# Minibinder mutations against IscR

The target is the bacterial HTH-type transcriptional regulator IscR.

Target sequence: MILSKSCDHAIRATLYVAMHPDRGYVPIREIAAGLGISFHFLTKILQVLTQKNIMTSFKGPNGGIALARPAEEIALKEIVLAIDGEGLFRGCMVGLDHCDDDHPCPLHEQWSALRGDLDELFSRTSVAHLAGRARAEGLRLTDLLPGELTKQNAGPDSSRR

Starting binder: SELREVTEKFKNGVISREEYKKELEKLKEKYKDNKRVYDLIQEMYYAVKLMSDDPKEFEKDRKLMMDEFLKRIQ

Backbone model:
Amino acid sequence: MILSKSCDHAIRATLYVAMHPDRGYVPIREIAAGLGISFHFLTKILQVLTQKNIMTSFKGPNGGIALARPAEEIALKEIVLAIDGEGLFRGCMVGLDHCDDDHPCPLHEQWSALRGDLDELFSRTSVAHLAGRARAEGLRLTDLLPGELTKQNAGPDSSRR
Amino acid sequence: SELREVTEKFKNGVISREEYKKELEKLKEKYKDNKRVYDLIQEMYYAVKLMSDDPKEFEKDRKLMMDEFLKRIQ
């Protein structure tokens, strides 16, 4: 996987919030239940996003998380940088120190081109764009928060699953 | 279990964050063929990595997260 699990969860949480623009603050426990992860783990992820001005939180009984800026102004790259750092966009594939155009590793030329393409894709892709595509296509949302969509379709009845 | 024991040690301050991360890496390799346990260990590792560097917040992070993970170890 190119992205860490923390980064994957950060992206999914951000998209879930972005897909519900009519809601104010989304309860963090709702998102944690949908992702199937520890509430406190998600809270730490969201704290990082809040520090980076991607999310904003409201404390108290009616509190939760919301986007800190308009969804069209939040690039996917911002989330990756906040959680995983610059490694995906700048690192040498084989981990050599001082790998650059003047001292290339065997993979430098090909890897540099791929990193450039990833940087461009992640920089141009907004949260609004992804949320809009996910909403329009419906079924791909089940991969973001599977439990959320299952509950919507099945209703709150009994048995579980 | 070995995972539960090492997690209890970390929760109680017997081992450091770096020592715990090293133990999780060892256990990850041991359980690489058990997808459920492997995925849980990975989640624990990244959660520990995100814990605050501030001593007071670190203590809160450790207690709350390890209590939740201990409930999931079976």
């Amino acid at each position: 996987m190119i992205l860490s699990k923390s980064c994957d969860h950060a992206i999914r949480a951000t998209l879930y919030v972005a897909m519900h623009p009519d809601r104010g603050y989304v309860p963090i426990r709702e998102i944690a239940a949908g992702l199937g992860i520890s509430f406190h783990f998600l809270t730490k992820i969201l704290q990082v996003l809040t520090q980076k001005n991607i999310m904003t939180s409201f404390k108290g009984p009616n509190g939760g998380i919301a986007l800190a800026r308009p969804a069209e102004e939040i690039a996917l790259k911002e989330i990756v940088l906040a959680i995983d750092g610059e490694g995906l966009f700048r690192g040498c594939m084989v981990g050599l120190d001082h790998c650059d155009d003047d001292h290339p590793c065997p993979l430098h030329e090909q890897w540099s081109a791929l990193r450039g393409d990833l940087d461009e894709l992640f920089s141009r892709t907004s949260v609004a764009h992804l949320a809009g595509r996910a909403r329009a296509e419906g079924l791909r949302l089940t991969d973001l928060l599977p439990g959320e969509l299952t509950k919507q379709n099945a209703g709150p009845d009994s048995s579980r699953r | 279990s070995e995972l539960r024991e090492v997690t209890e040690k970390f929760k109680n301050g017997v081992i450091s964050r770096e020592e715990y991360k090293k133990e999780l890496e060892k256990l990850k390799e041991k359980y690489k063929d058990n997808k459920r346990v492997y995925d849980l260990i990975q989640e624990m590792y990244y959660a520990v990595k995100l814990m605050s560097d501030d001593p007071k917040e670190f203590e809160k992070d450790r207690k709350l997260m390890m209590d939740e993970f201990l409930k999931r170890i079976q």

All structures here are predicted, and every effect on binding is computed from them rather than measured.

1. L50Y+M65D is predicted to weaken binding relative to the starting design, which stays the baseline. Binder L50, on helix 3, rests against target F41, K44 and I45, while binder M65, on helix 4, lies against target H40 and K44. The variant cannot be placed reliably, so its contacts are unknown. A charge replacing the nonpolar methionine could be costly, as could the bulkier ring at 50.

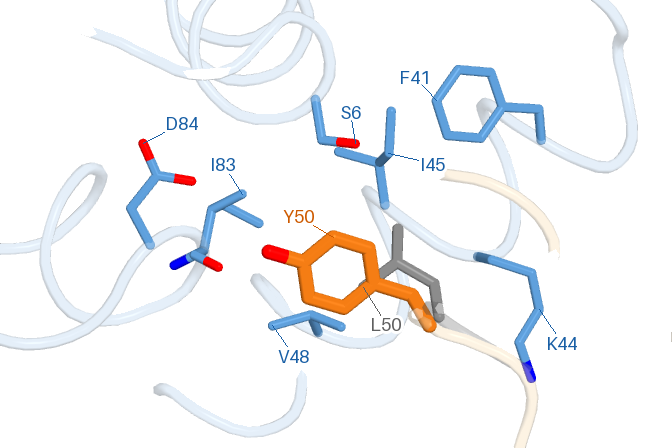
L50Y, with the old side chain in gray, the new one in orange and target residues including F41, K44 and I45 in blue. Throughout, dashed lines are the polar contacts of just the one model drawn; a bond that most other predictions lack is treated as absent in the text.

2. Q42D+E43D is predicted to strengthen binding and becomes the baseline. Binder Q42 leans on target K5, which D42 only grazes. Shortening binder E43 to aspartate gives up target I37 and a hydrogen bond to the S38 backbone, but keeps F41 and adds a hydrogen bond to H9. Binder Y46 also loses touch with target S4. The shorter acid may suit the histidine, though neither mutation is tested alone.

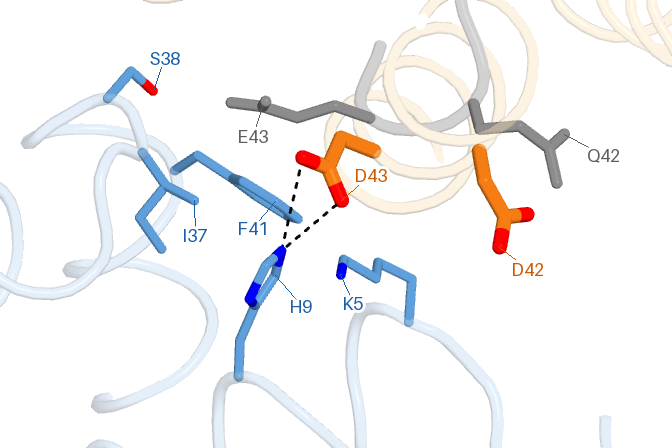
Q42D+E43D beside target K5, H9, I37, S38 and F41.

3. Y46F+L64P+M65A+E68G is predicted to be very harmful and is dropped. In the baseline, binder Y46 sits among target S6, F41, I45 and I83 and hydrogen-bonds to the I83 backbone. Binder L64, M65 and E68 all touch target H40, with E68 hydrogen-bonding to both S38 and H40. No dependable complex emerges. Phenylalanine lacks the hydroxyl, alanine and glycine strip away contact surface, and proline and glycine tend to destabilize helices, so several causes are plausible.

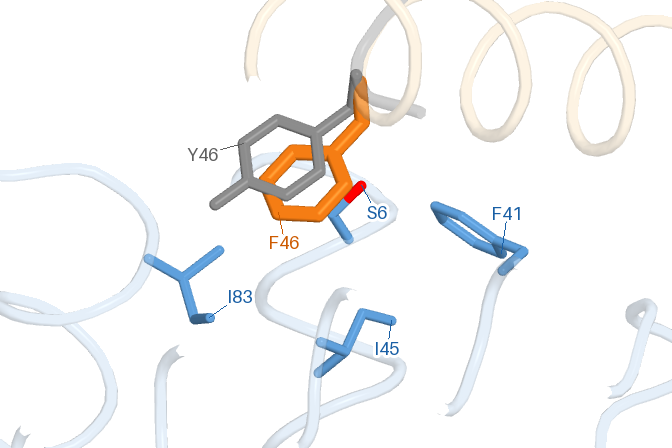
Y46F among target S6, F41, I45 and I83.

4. L50I+D61E+F69L+R72K is predicted to weaken binding sharply, so the baseline stands. There, binder L50 contacts target K44 and I45, D61 forms a salt bridge with target K44, F69 meets target F41, and R72 brushes the target loop at G36 to S38. The variant's placement is uncertain. Each swap preserves charge or hydrophobicity, which suggests that side-chain shape and reach matter at one or more of these sites.

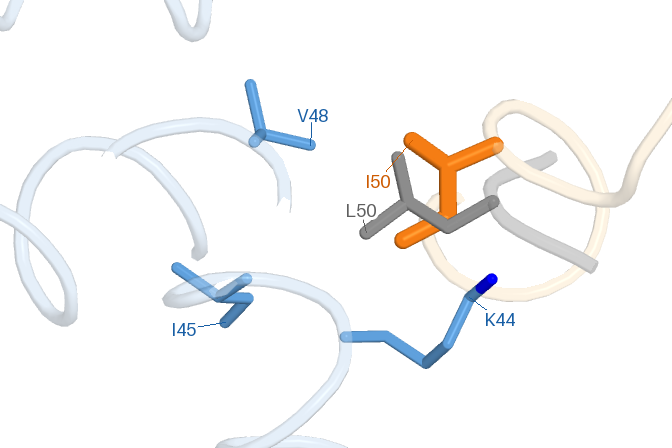
L50I near target K44, I45 and V48.

5. With Y46D+L50F+L64E+M65F, predicted binding is far weaker, and the set is discarded. The mutations replace the binder tyrosine that reaches target I83, the leucine against target K44 and I45, and the nonpolar pair lying on target H40. Both contacting helices change at once, and without a trustworthy model of the complex the loss cannot be assigned to either.

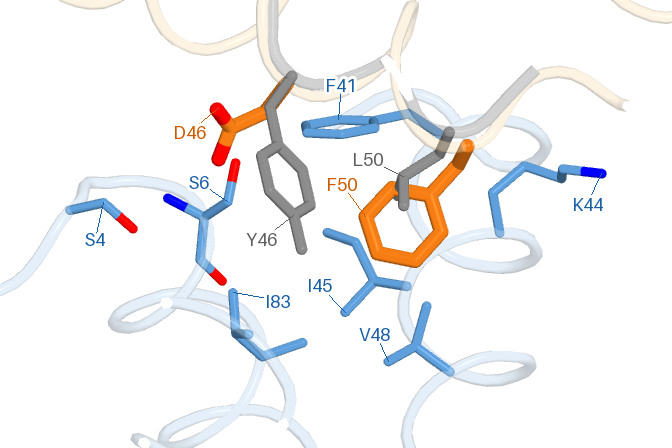
Y46D+L50F with target S6, F41, K44, I45, V48 and I83.

6. Y46E+M65F is predicted to be strongly harmful and is not kept. Glutamate removes the binder ring that covers target F41, I45 and I83, and phenylalanine puts a rigid ring where a flexible methionine fits against target H40 and K44. The new contacts cannot be read with confidence. Lost nonpolar cover, a poor fit at 65, or both could be responsible.

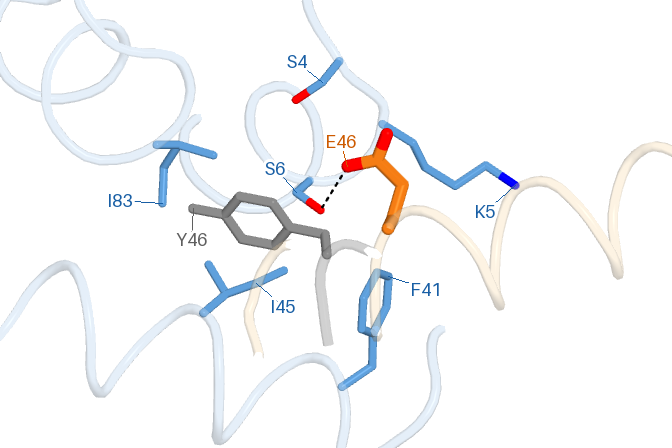
Y46E near target K5, S6, F41, I45 and I83.

7. Y46D+R62V+L64E is predicted to weaken binding, leaving the baseline unchanged. Binder R62 has no persistent partner on the target, whereas Y46 and L64 rest on the target's F41 patch and H40, respectively. Turning those residues into acids is the likelier cause, although valine is also a poorer helix former than arginine. The variant settles into no clear pose.

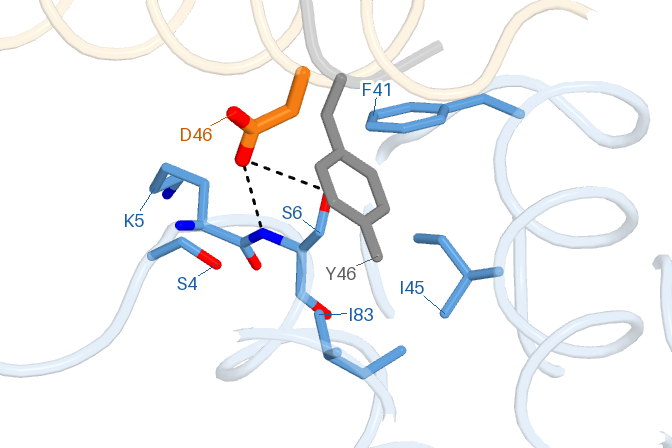
Y46D beside target K5, S6, F41, I45 and I83.

8. E2L+L50Y is predicted to weaken binding greatly and is set aside. Binder E2, on helix 1, makes no steady target contact, so suspicion falls on the replacement of L50 against target K44 and I45. A tyrosine one helical turn from binder Y46 might crowd the same surface, but there is no reliable complex to confirm this.

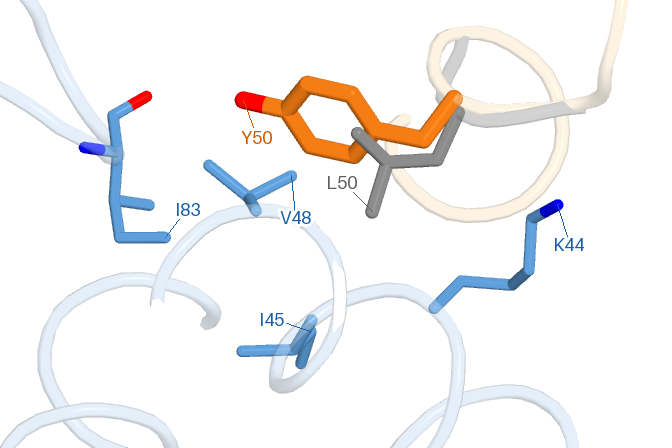
L50Y with target K44, I45, V48 and I83.

9. For D42S+L50I+F69L+R72E, the predicted effect is very harmful, and the baseline holds. Binder D42 and R72 only skim the target, while L50 and F69 sit against its K44, I45 and F41. The variant's binding mode is unresolved. It shares L50I+F69L with step 4, which points toward that pair without separating the branched isoleucine from the lost ring.

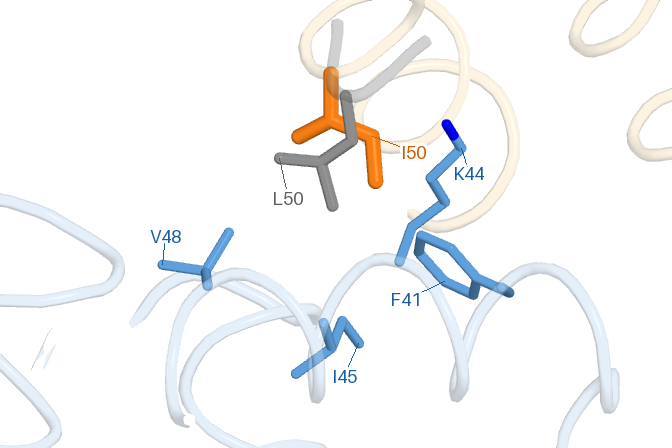
L50I beside target F41, K44, I45 and V48.

10. E2L+D43Q+Y46E is predicted to be harmful and is dropped. Binder position 2 still has no lasting contact. Binder Q43 loses the hydrogen bond to target H9 and, while staying on F41, returns to I37 and the S38 backbone like the original glutamate. Binder E46 hydrogen-bonds to target S6 and touches F41, but gives up I45 and I83. The new bonds apparently do not repay these losses.

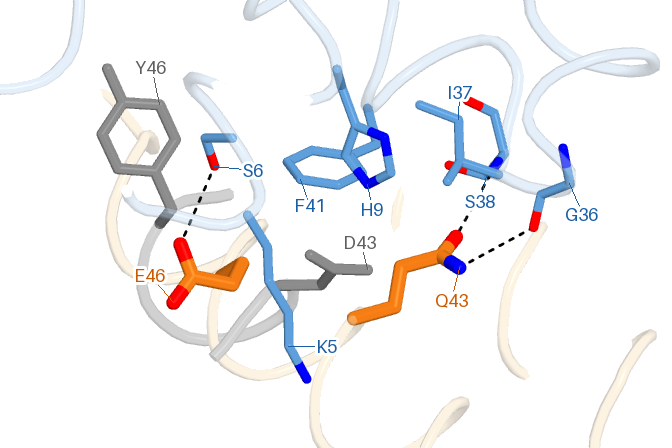
D43Q+Y46E with target S6, H9, I37, S38 and F41.

11. Y46E+L50Y+R72A is predicted to strengthen binding, and all three mutations enter the baseline. Binder E46 leaves the hydrophobic patch to lie against target K5 and hydrogen-bond to S6. Binder Y50 keeps the leucine's contacts with target K44 and I45 and adds S6, F41 and V48. A72 loses the arginine's faint loop contact. Elsewhere, target K5 gains a backbone hydrogen bond with binder D39 and a salt bridge with binder D43, and binder F69 meets target S38. Y46E and L50Y have each appeared only in losing variants until now, so they may be complementary: the ring at 50 takes over surface that the ring at 46 vacates. A contribution from R72A cannot be excluded.

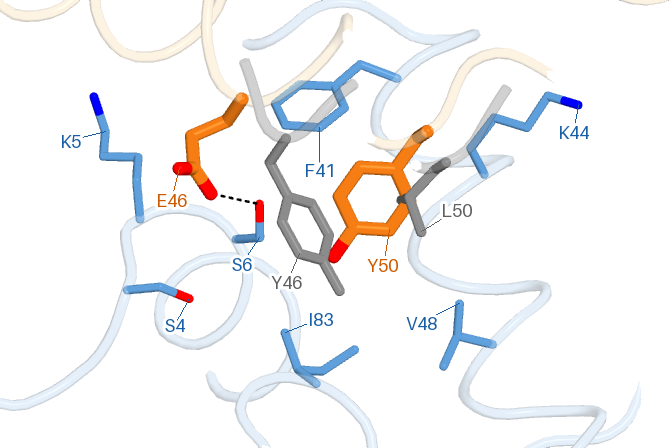
Y46E+L50Y among target K5, S6, F41, K44 and V48.

12. D43T+E46L+L64M+F69Y is predicted to weaken binding severely and is not carried forward. Threonine removes the binder carboxylate that engages target K5 and H9, and a leucine side chain cannot reproduce the hydrogen bond from binder E46 to target S6. These polar losses offer a likely explanation. However, the helix 4 changes beside target H40 and S38 may also matter, and the variant's pose is too uncertain to tell.

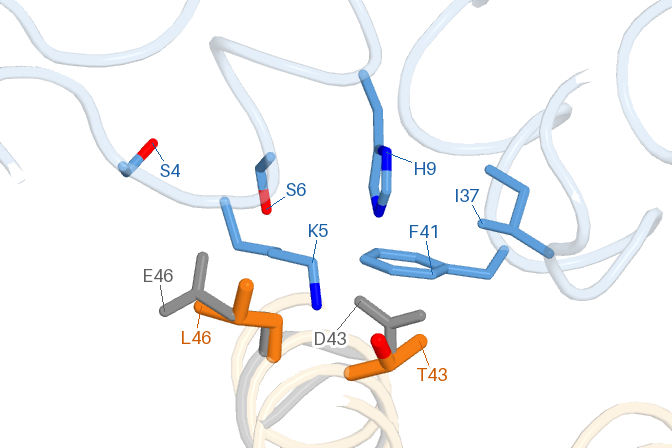
D43T+E46L near target K5, S6, H9 and F41.

13. E46D+A47S+Y50F+E68D is predicted to be helpful and gives the new baseline. Binder D46 leaves target K5 but now hydrogen-bonds to both the side chain and the backbone of S6. Binder S47 stays on target F41, and F50 keeps the tyrosine's partners, suggesting that the hydroxyl is dispensable. Binder D68 retains hydrogen bonds to target S38 and the H40 backbone, adding others to the H40 side chain and F39 backbone. Binder D43, D61 and M65 gain close contact with target H9, K44 and F41, respectively, while binder D39 loses its backbone hydrogen bond with target K5. Shorter acids may let the helices seat more snugly, but the gain belongs to the whole set.

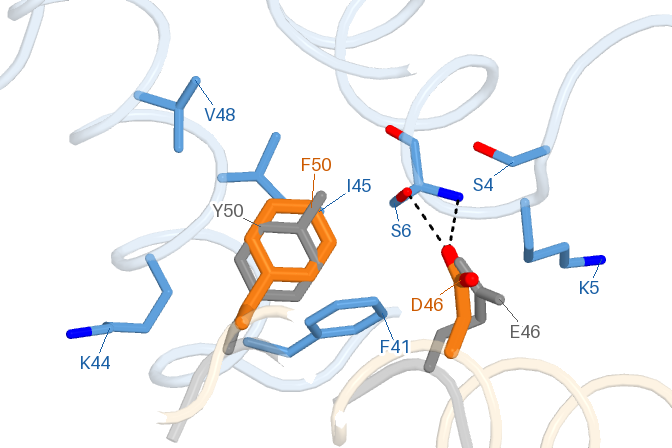
E46D+Y50F with target K5, S6, F41, K44, I45 and V48.

14. D43E+F69L is predicted to do substantial harm, so the baseline remains. Binder E43 still hydrogen-bonds to target H9 and touches F41, but no longer nestles against the histidine. Binder F69 covers target S38 and F41, whereas L69 scarcely reaches S38. Binder D68 also loses its hydrogen bond to the target F39 backbone. Since the H9 bond survives, looser packing on either helix may explain much of the drop.

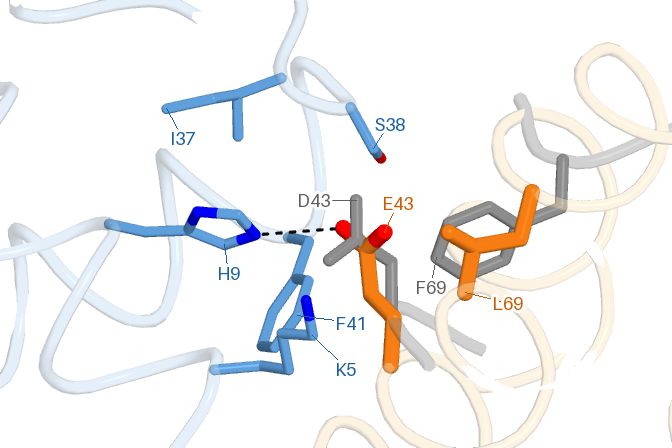
D43E+F69L beside target H9, I37, S38 and F41.

15. K35H+D42E+F50Y+D68Q is predicted to weaken binding markedly and is discarded. Histidine, being mostly neutral, is a poor substitute in the salt bridge from binder K35 to target D143. Glutamine changes both the charge and the reach of binder D68, which holds target S38 to H40. These seem likelier causes than lengthening binder D42 beside target K5 or restoring the tyrosine accepted in step 11, but no convincing complex is available to check.

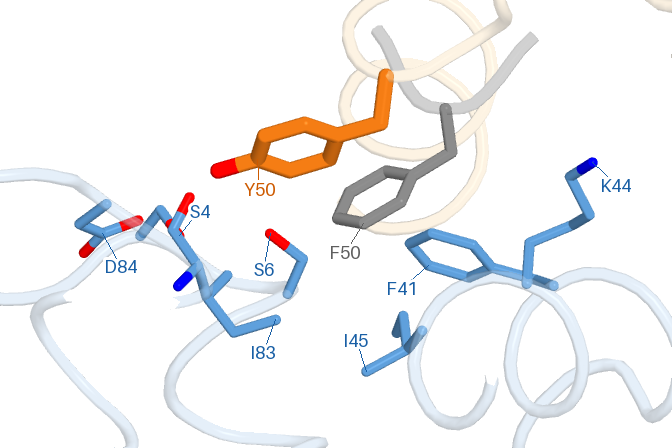
F50Y near target S6, F41, K44, I45 and I83.

16. D43Q+K49S is predicted to be very harmful and is not adopted. As in step 10, binder Q43 abandons target H9 for I37 while keeping F41, here hydrogen-bonding to the G36 and S38 backbones. Binder S49 loses the lysine's glancing contacts with target S4, S6, I83 and D84. Binder D46 also loses a hydrogen bond to target S6, and F69 comes off target F41. Glutamine may draw the binder toward the loop, though K49S could share the blame.

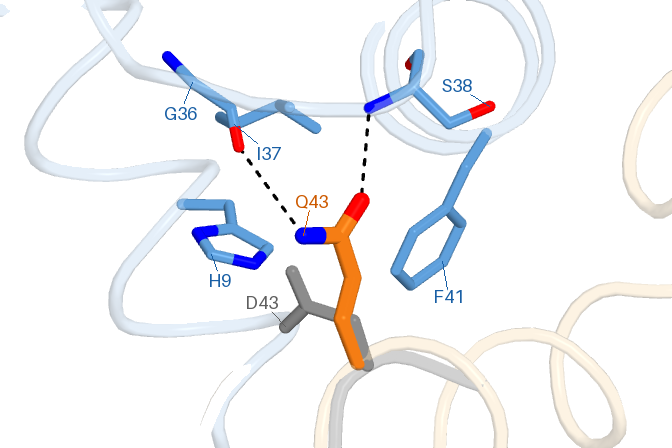
D43Q with target H9, G36, I37, S38 and F41.

The best design overall comes from step 13 and carries Q42D+E43D+Y46D+A47S+L50F+E68D+R72A. It is predicted to bind far better than the start, and its interface is modelled with confidence.

Final binder: SELREVTEKFKNGVISREEYKKELEKLKEKYKDNKRVYDLIDDMYDSVKFMSDDPKEFEKDRKLMMDDFLKAIQ

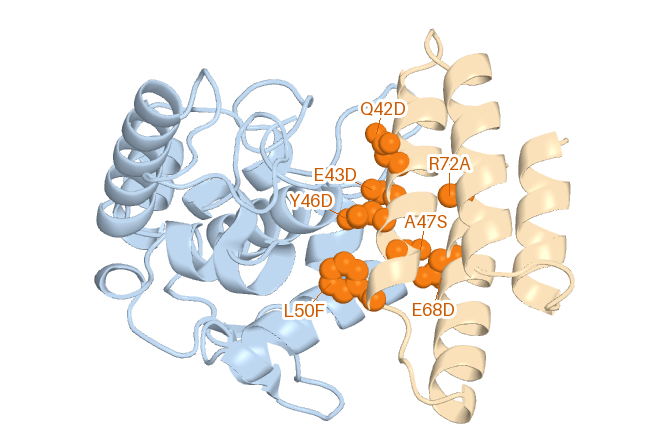
The whole final complex, with the target in pale blue, the binder in pale orange and side chains that differ from the start as orange spheres.

Against IscR, the predictions favor a nonpolar center around target F41, bordered by short acids. On binder helix 3, that means an aromatic ring at 50 over target F41, K44, I45 and V48, with aspartates at 43 and 46 for target H9 and S6 and a small residue at 47. On helix 4, they favor aspartate at 68 for target S38 to H40, leucine at 64 and methionine at 65 against target H40, and phenylalanine at 69 over target S38 and F41. Salt bridges from binder K35, D39 and D61 to target D143, K5 and K44, respectively, complete the interface, although D39 also lies near the like charge of target D143.

The predictions disfavor longer or neutral side chains at binder 43, isoleucine at 50, tyrosines at both 46 and 50, and removing the ring at 46 without supplying one at 50. Every variant that loses the acid at 68 or replaces L64, M65 or F69 also fares worse, and even D46 with F50 loses when accompanied by L64E+M65F. Because the mutations always come in groups, these preferences are inferred from combinations and may depend on the neighboring residues.